Scientist: The target is a pyridoxamine 5'-phosphate oxidase N-terminal domain-containing protein from Ilumatobacter: MKLPEAYFDLLDAPVNGLLATVMSSGAPQVSPVWFLRDGDEILVSSVGGRLRERHVSANPSVAFTVVDPRNLMRYIEIRGTMTVTADPTASTRDAVCRKHGFEDGTAFDKPGTPRITLRLTPTFVVEH

The starting nanobody, numbered sequentially along its chain, is: EVQLVESGGGLVQAGGSLRLSCVASGITSGLKQMAWYRQPPGNERDWVATIVKDQTRYADSVKGRFTVSRDNAKNTLYLQMNSLEPEDTATYYCWDEDRLIWGQGTLVTVSS

Co-folded model of the target and the binder:
């Protein structure tokens, strides 16, 4: 599914997204994340072995919202499926850090921190 | 309830300096991703500076003149503004990116 170009200004801006996942209990969980738009998909770099990876692996159904900090009534909601892939060079972390203006992504991790890439493939989009 | 309160604004001559503070109350987990924005009269709110952990980032228009910092023990964010220009005149806002909360703003007026 294509992401609306009218929202690329927001999706490419150095702001947080809110990622909703389903816990093993079936309950929703929402947390702020840094992200990267890759064409019509959303990438999130996550530390491997953490709860978020386990929840996504067990239930790939997610929602993702980005709010315009200049106008909190303007936001985009992206629903879809999220997949987990290994990121042994931490390339997604580094790209997301550069989007946020930080040249050295290793500044955000302890040495040896494992990184994975979470990839959201959209199936439904709500523009606001 | 979490609140952000800015202070330190005022009238200053061009070339002068001001230090803004933003005190966060009602939080227990500290400040993580914080930013300063400014709204010039009759204009939109523009990004000024961001601090995440110990990493900082600045808009090109303020780079080298402004410094963002924080004191986590006091839950306080600072903006040191040096070499102020009339174009820096704006209401300055503190922004908590994780909680999506704005402060009420503090007015900075730079006279020529």
């Amino acid at each position: 599914m294509k992401l609306p170009e009218a929202y690329f200004d927001l999706l490419d801006a150095p702001v947080n997204g809110l990622l909703a996942t389903v816990m093993s209990s079936g309950a929703p969980q929402v947390s702020p994340v840094w992200f990267l738009r890759d064409g019509d998909e959303i990438l999130v770099s996550s530390v491997g072995g953490r709860l978020r990876e386990r929840h996504v692996s067990a239930n790939p159904s997610v929602a993702f919202t980005v709010v315009d900090p200049r106008n909190l009534m303007r936001y985009i909601e992206i629903r879809g499926t999220m997949t987990v892939t290994a990121d042994p060079t931490a390339s997604t972390r580094d790209a997301v850090c550069r989007k946020h203006g930080f040249e050295d992504g290793t500044a955000f991790d302890k040495p040896g921190t494992p990184r994975i890439t979470l990839r959201l493939t959209p199936t439904f989009v709500v523009e606001h | 309830e979490v609140q952000l309160v800015e202070s330190g604004g005022g009238l200053v001559q061009a070339g002068g300096s001001l230090r803004l503070s933003c005190v966060a109350s009602g939080i227990t987990s500290g400040l993580k991703q914080m930013a300063w924005y400014r709204q010039p009269p009759g204009n939109e709110r523009d990004w000024v500076a961001t601090i995440v952990k110990d990493q900082t980032r600045y808009a090109d228009s303020v780079k080298g003149r402004f410094t963002v910092s924080r004191d986590n023990a006091k839950n306080t964010l600072y903006l040191q503004m040096n070499s102020l220009e009339p174009e820096d005149t704006a209401t300055y806002y503190c922004w908590d990116e994780d909680r999506l909360i704005w402060g009420q703003g503090t007015l900075v007026t730079v006279s020529s």

Colleague: Every structure and outcome here is computed by a prediction model, with no binding measured.

Scientist: Trial 1 makes T56V and E97Y in the binder. In CDR2, Thr56 grazes target Phe102. In CDR3, Glu97 lies against target Val15 and Asn16 and hydrogen-bonds to the Asn16 backbone. What happens?

Colleague: It scores below the starting design, which stays the running best. No reliable pose emerges, so the contacts cannot explain the drop or assign it to either edit.

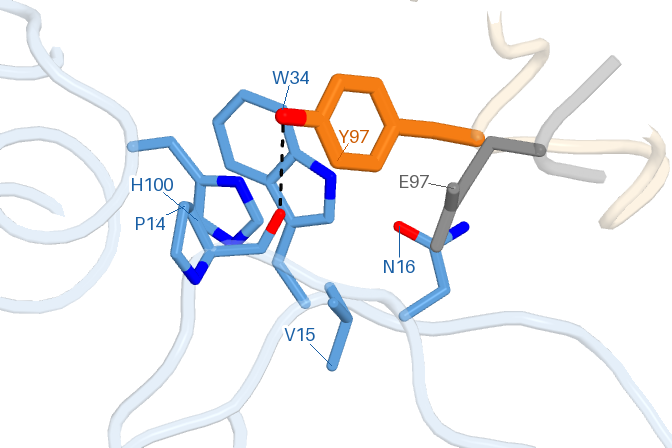
E97Y near target Val15 and Asn16, with the old side chain gray, the new one orange and target residues blue. In every panel, a dashed line is a polar contact in that particular model; the discussion ignores those that don't recur across predictions.

Scientist: Trial 2 is R57G, in CDR2. Arg57 rests on target His100 and Gly101, hydrogen-bonding to the His100 backbone.

Colleague: Predicted binding is much stronger, making this the running best. Gly57 hardly meets the target, but binder Trp47 gains packing on target Pro14 and His100, and binder Thr50 on Phe102. Binder Asp98 loses its contacts, and Trp95 leaves target Leu72. Removing the long side chain probably lets the neighboring binder surface settle closer.

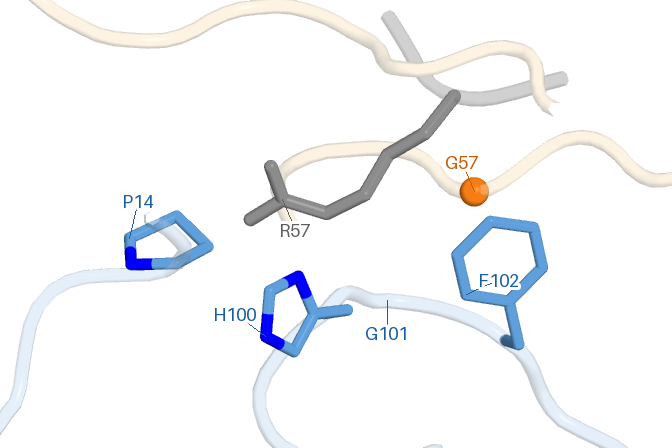
R57G with target Pro14, His100, Gly101 and Phe102.

Scientist: Trial 3 pairs Q33S with L100Y. Gln33, in CDR1, hydrogen-bonds to target Asn16 and Trp34 and leans on Trp34. Leu100, in CDR3, just brushes target Leu72.

Colleague: Predicted affinity is about the same, so neither is kept. Ser33 makes no lasting contact, while Tyr100 hydrogen-bonds to target Asn16 and packs against Val67. A loss and a gain may cancel.

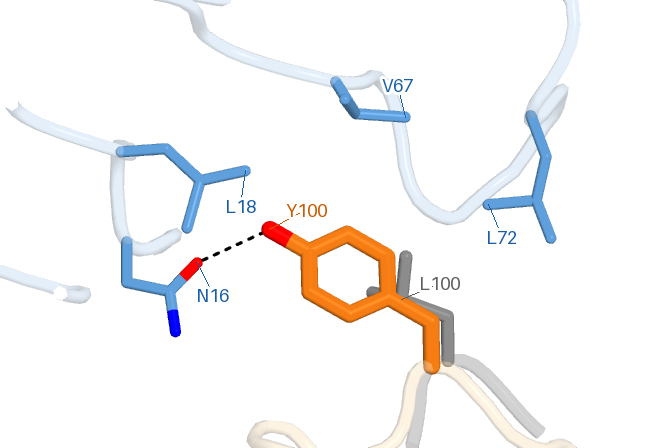
L100Y with target Asn16, Val67 and Leu72.

Scientist: Trial 4 combines G57S and W95I. Gly57 skims target His100, Gly101 and Phe102, and Trp95, in CDR3, sits on target Pro69.

Colleague: This scores far below the running best, with no dependable pose. Serine may crowd the target, or isoleucine may cover the proline poorly, but the effects cannot be separated.

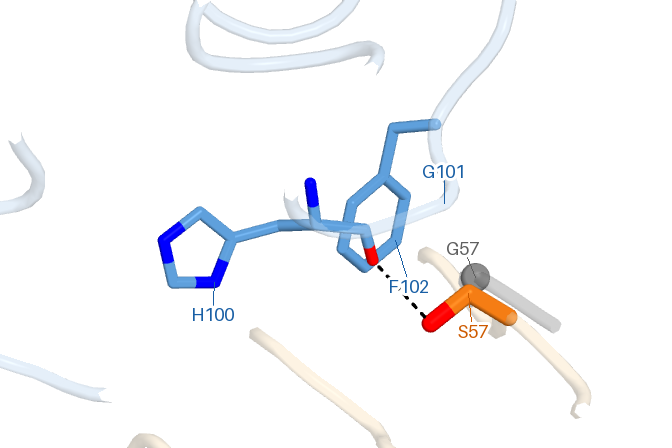
G57S beside target His100, Gly101 and Phe102.

Scientist: What about V52Q with G57R in trial 5? Val52, in CDR2, nestles against target Trp34, Phe102 and Phe108, while Gly57 has only its glancing contacts.

Colleague: Predicted binding is much weaker, and the placement is uncertain. Restoring arginine presumably undoes the earlier gain, and polar glutamine may suit those aromatic rings less than valine does.

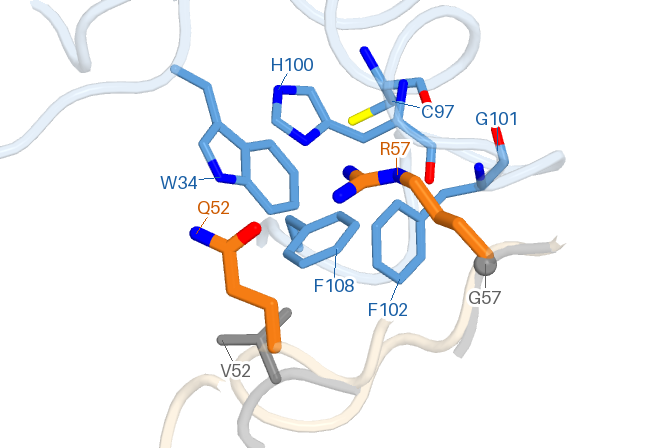
V52Q and G57R laid onto the earlier design's pose, near target Trp34, His100, Phe102 and Phe108.

Scientist: Trial 6 makes G57Q alone, where glycine lightly meets target His100 through Phe102.

Colleague: Predicted affinity is far lower, and no convincing pose remains. This edit suffices for the damage, which suggests there is little room for a side chain here.

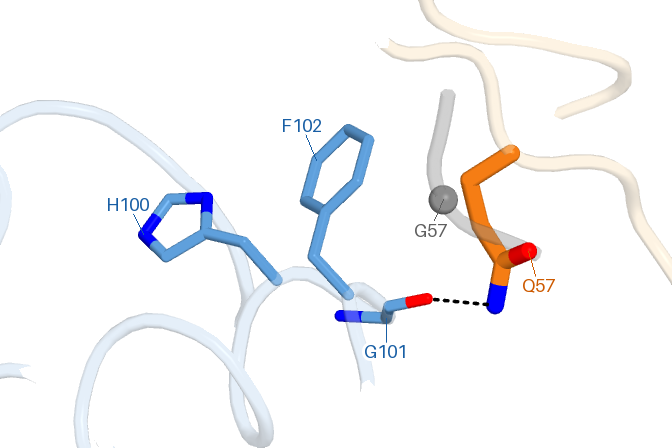
G57Q with target His100, Gly101 and Phe102.

Scientist: Trial 7 makes W95V and L100F. Trp95 covers target Pro69, and Leu100 grazes target Leu72.

Colleague: The pair scores below the running best. Phe100 packs against target Val67, Pro69 and Leu72, but Val95 has no persistent contact. Binder Glu97 also loses its hold on Asn16, and Val52 on Phe108. The new packing apparently fails to repay those losses.

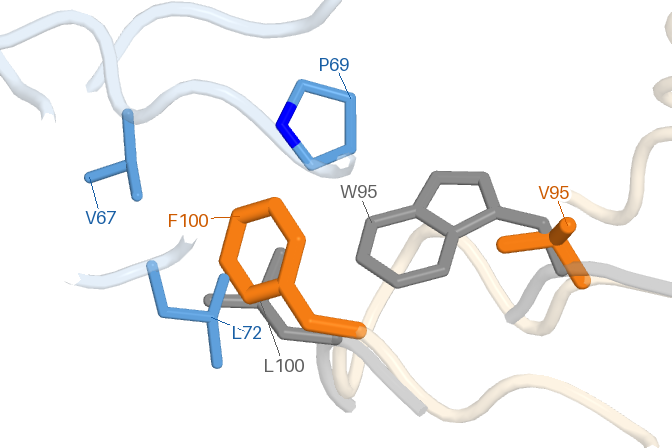
L100F and W95V with target Val67, Pro69 and Leu72.

Scientist: Trial 8 has G57D and E97R. Gly57 lies just beside target His100 through Phe102, and Glu97 contacts target Val15 and Asn16.

Colleague: Much weaker binding is predicted, without a trustworthy pose. Crowding at binder position 57 could account for it, so this says little about Arg97.

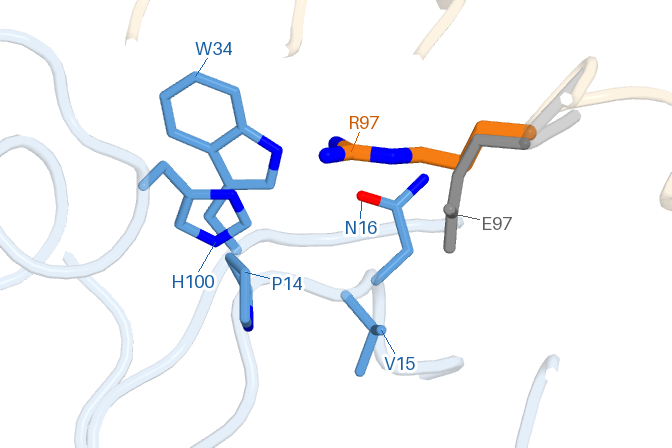
E97R laid onto the earlier design's pose, near target Pro14, Val15 and Asn16.

Scientist: Trial 9 is Y58F plus E97W. Tyr58, in CDR2, shares a backbone-to-backbone hydrogen bond with target Gly101. Glu97 still packs on target Val15 and Asn16 and bonds to the Asn16 backbone.

Colleague: Predicted affinity is higher, and both edits enter the running best. Phe58 keeps the backbone bond. Trp97 gives up glutamate's hydrogen bond but spans target Val15, Asn16 and Pro69. Binder Trp47 also reaches Gly101 and Thr50 bonds to the His100 backbone, while Gln55 leaves Phe108. The broad indole ring plausibly suits this largely nonpolar patch, though either edit could contribute.

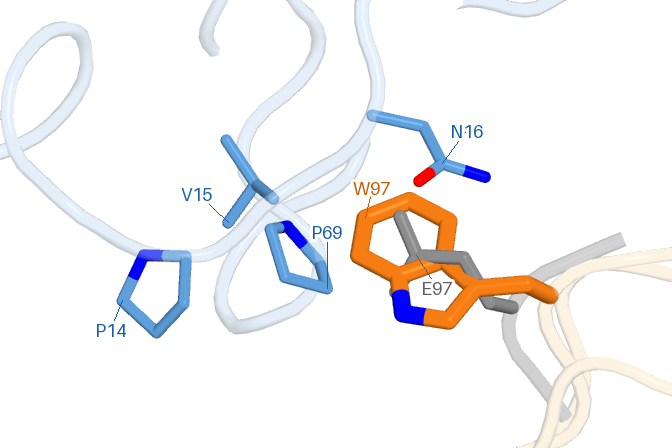
E97W with target Pro14, Val15, Asn16 and Pro69.

Scientist: Trial 10 is T56V by itself. Thr56 has only a faint contact with target Phe102.

Colleague: It scores level with the running best and is not retained. Valine, similar in shape, is just as peripheral. That points toward E97Y as the problem in trial 1, although the surrounding design has since changed.

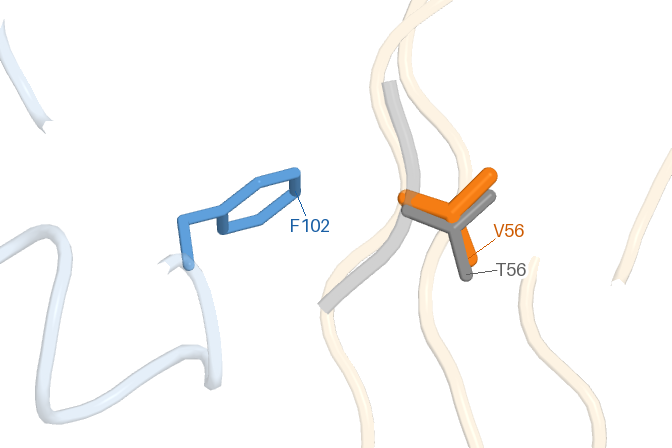
T56V beside target Phe102.

Scientist: Trial 11 brings Q55M and L100M. Gln55, in CDR2, rests on target Phe102, and Leu100 skims target Leu72.

Colleague: Predicted binding is stronger, so this becomes the running best. Met55 contacts target Phe102 plus the helix residues Ala107 and Phe108, and Met100 reaches Val67. Flexible, nonpolar methionine probably molds to these hydrophobic surfaces, but neither edit can take the credit alone.

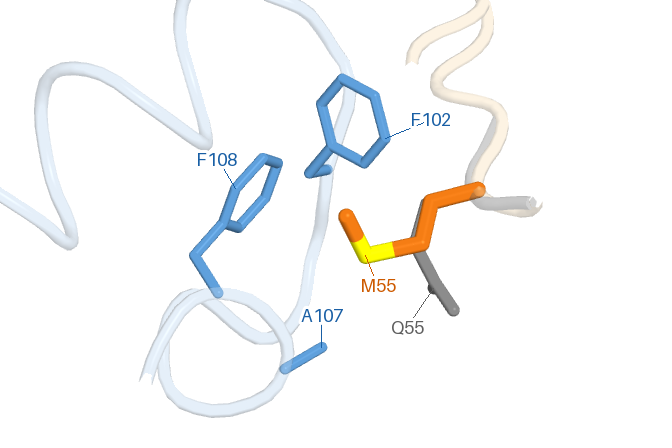
Q55M with target Phe102, Ala107 and Phe108.

Scientist: In trial 12, G57Y replaces the glycine that brushes target His100, Gly101 and Phe102. How does it fare?

Colleague: It scores far below the running best and has no reliable placement. Even with aromatic target residues nearby, a ring seems not to fit.

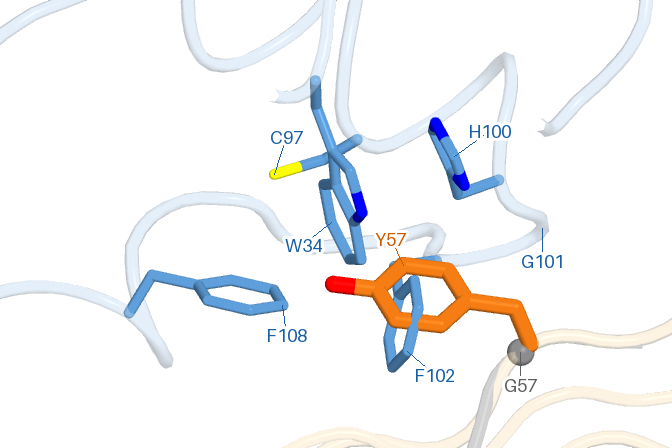
G57Y laid onto the earlier design's pose, near target Trp34, His100, Gly101 and Phe102.

Scientist: Trial 13 joins M55Y and G57R. Met55 lies across target Phe102, Ala107 and Phe108, and Gly57 skirts target His100 through Phe102.

Colleague: Predicted affinity is much lower, with no credible pose. Arginine was already unfavorable at binder position 57, so Tyr55 cannot be judged from this.

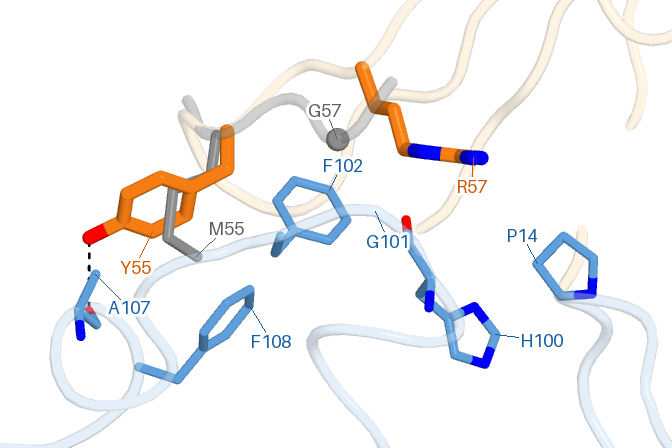
M55Y and G57R with target His100, Phe102, Ala107 and Phe108.

Scientist: Trial 14 is W95F, changing the ring that sits on target Pro69.

Colleague: Predicted binding is essentially unchanged, and tryptophan stays. Phe95 still covers Pro69, although binder Met100 slips off Val67. Together with the valine and isoleucine trials, this hints that a flat aromatic face matters, a common partner for proline.

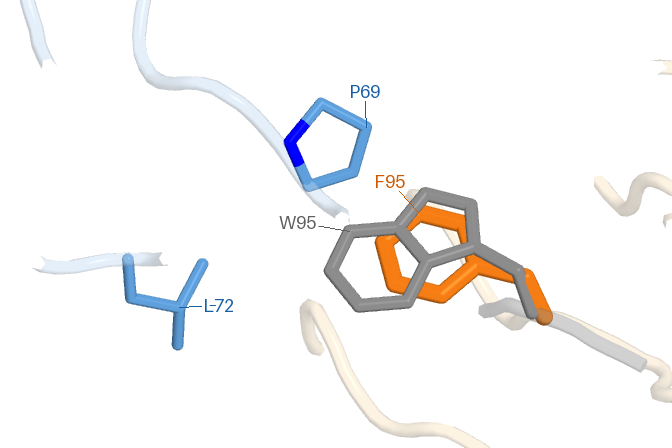
W95F with target Pro69 and Leu72.

Scientist: Trial 15 makes the same swap nearby, W97F. Trp97 stretches over target Val15, Asn16 and Pro69.

Colleague: That scores below the running best. Phe97 only grazes target Pro14, Val15 and Asn16 and misses Pro69. Binder Trp47 loses Gly101, and Thr50 loses Trp34. A single ring seems too small to bridge the two target loops, which may also apply to tyrosine in trial 1.

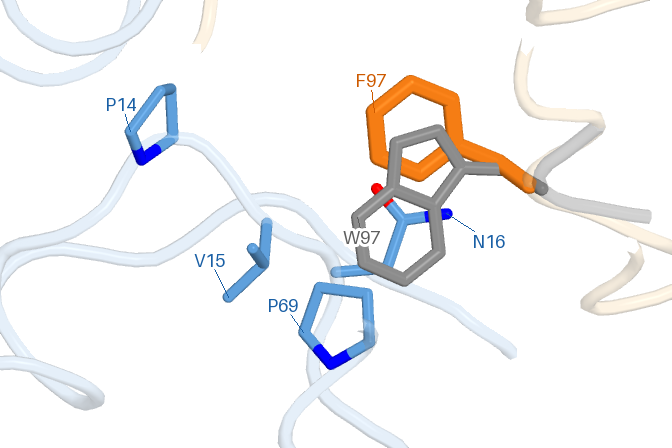
W97F with target Pro14, Val15, Asn16 and Pro69.

Scientist: Trial 16 makes Q33D and T50S. Gln33 hydrogen-bonds to target Asn16 and leans on Trp34. Thr50, in CDR2, presses against target Trp34 and Phe102.

Colleague: Predicted binding is far weaker. Asp33 has no stable contact, Ser50 scarcely reaches Phe102, and binder Trp97 loses Pro69. Both shortened side chains leave Trp34. Since Ser33 was tolerated alongside Tyr100, the cost may lie in aspartate's charge or the loss of threonine's methyl group.

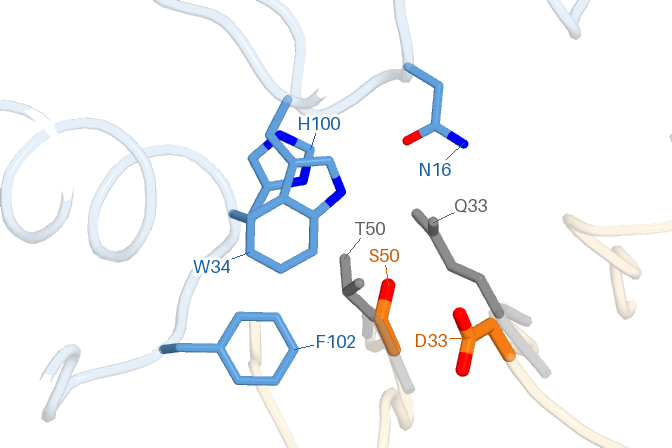
T50S and Q33D with target Asn16, Trp34 and Phe102.

Scientist: Trial 17 pairs T56S with G57E. Thr56 grazes target Phe102, and Gly57 grazes target His100 through Phe102.

Colleague: Far lower affinity is predicted, and the pose is unresolved. Glutamate is the likelier cause, as every variant with a side chain at binder position 57 scores poorly.

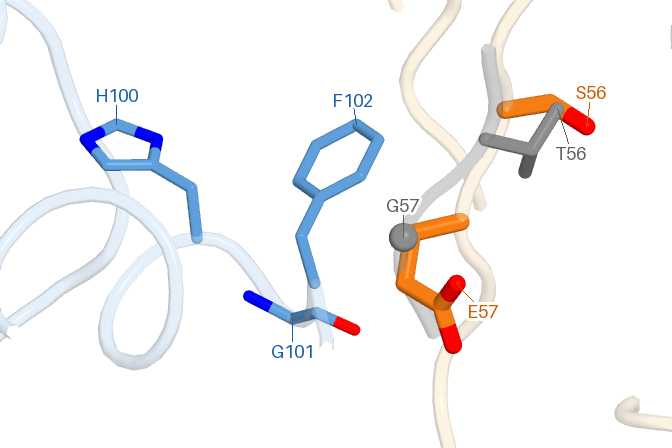
G57E and T56S with target His100, Gly101 and Phe102.

Scientist: Trial 18 is T56L with F58Y. Thr56 is at the fringe of target Phe102, and Phe58 has its backbone bond to target Gly101.

Colleague: It scores below the running best. Leu56 makes only light contact and Tyr58 preserves the bond, but binder Trp47 loses Gly101 and Thr50 loses Trp34. Added bulk or the restored hydroxyl may shift the fit, though the contacts do not show which.

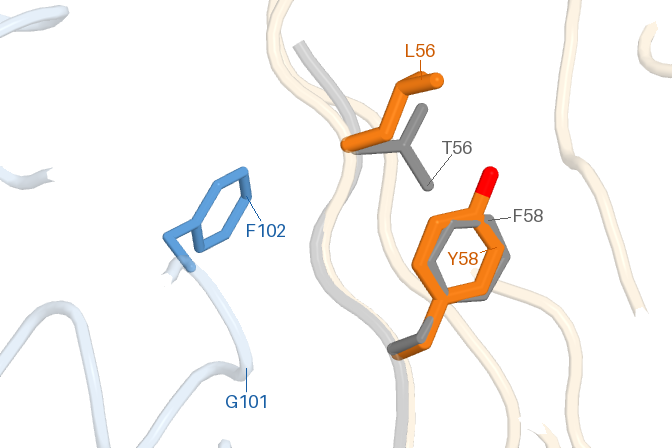
F58Y and T56L with target Gly101 and Phe102.

Scientist: Which design is best overall?

Colleague: The one from trial 11, carrying Q55M, R57G, Y58F, E97W and L100M. Its predicted binding is much stronger than the starting design's, and its modelled interface is confident.

Its sequence is: EVQLVESGGGLVQAGGSLRLSCVASGITSGLKQMAWYRQPPGNERDWVATIVKDMTGFADSVKGRFTVSRDNAKNTLYLQMNSLEPEDTATYYCWDWDRMIWGQGTLVTVSS

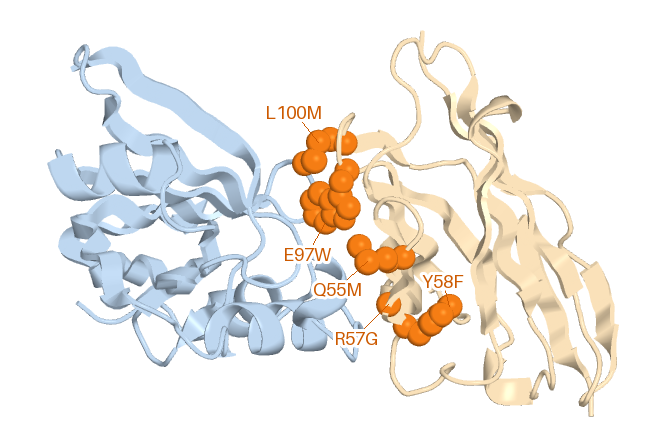
The whole final complex, with the target pale blue, the binder pale orange and side chains that differ from the start as orange spheres.

Scientist: So what does this target want from a binder?

Colleague: The predictions favor close, mostly nonpolar packing. The clearest preference is glycine at binder position 57, which seems to let Trp47 and Thr50 settle against target His100 through Phe102, next to the backbone bond from Phe58. They also favor tryptophan at 97 to span target Val15, Asn16 and Pro69, and an aromatic ring at 95 over Pro69. Methionines at 55 and 100, favored as a pair, cover the target's Phe102, Ala107 and Phe108 patch and its Val67.

Binder Gln33, Thr50 and Val52 surround target Trp34, with Gln33 also bonding to Asn16. In the framework, Trp102 bonds to the target's Pro69 backbone, and Glu44 and Lys63 form salt bridges with target Arg70 and Glu103, though no trial tests these.

The predictions argue against a side chain at binder position 57 and a smaller ring at 97. Less certainly, because those edits come in pairs, they disfavor branched aliphatic residues at 95 and shortening 33 and 50 together.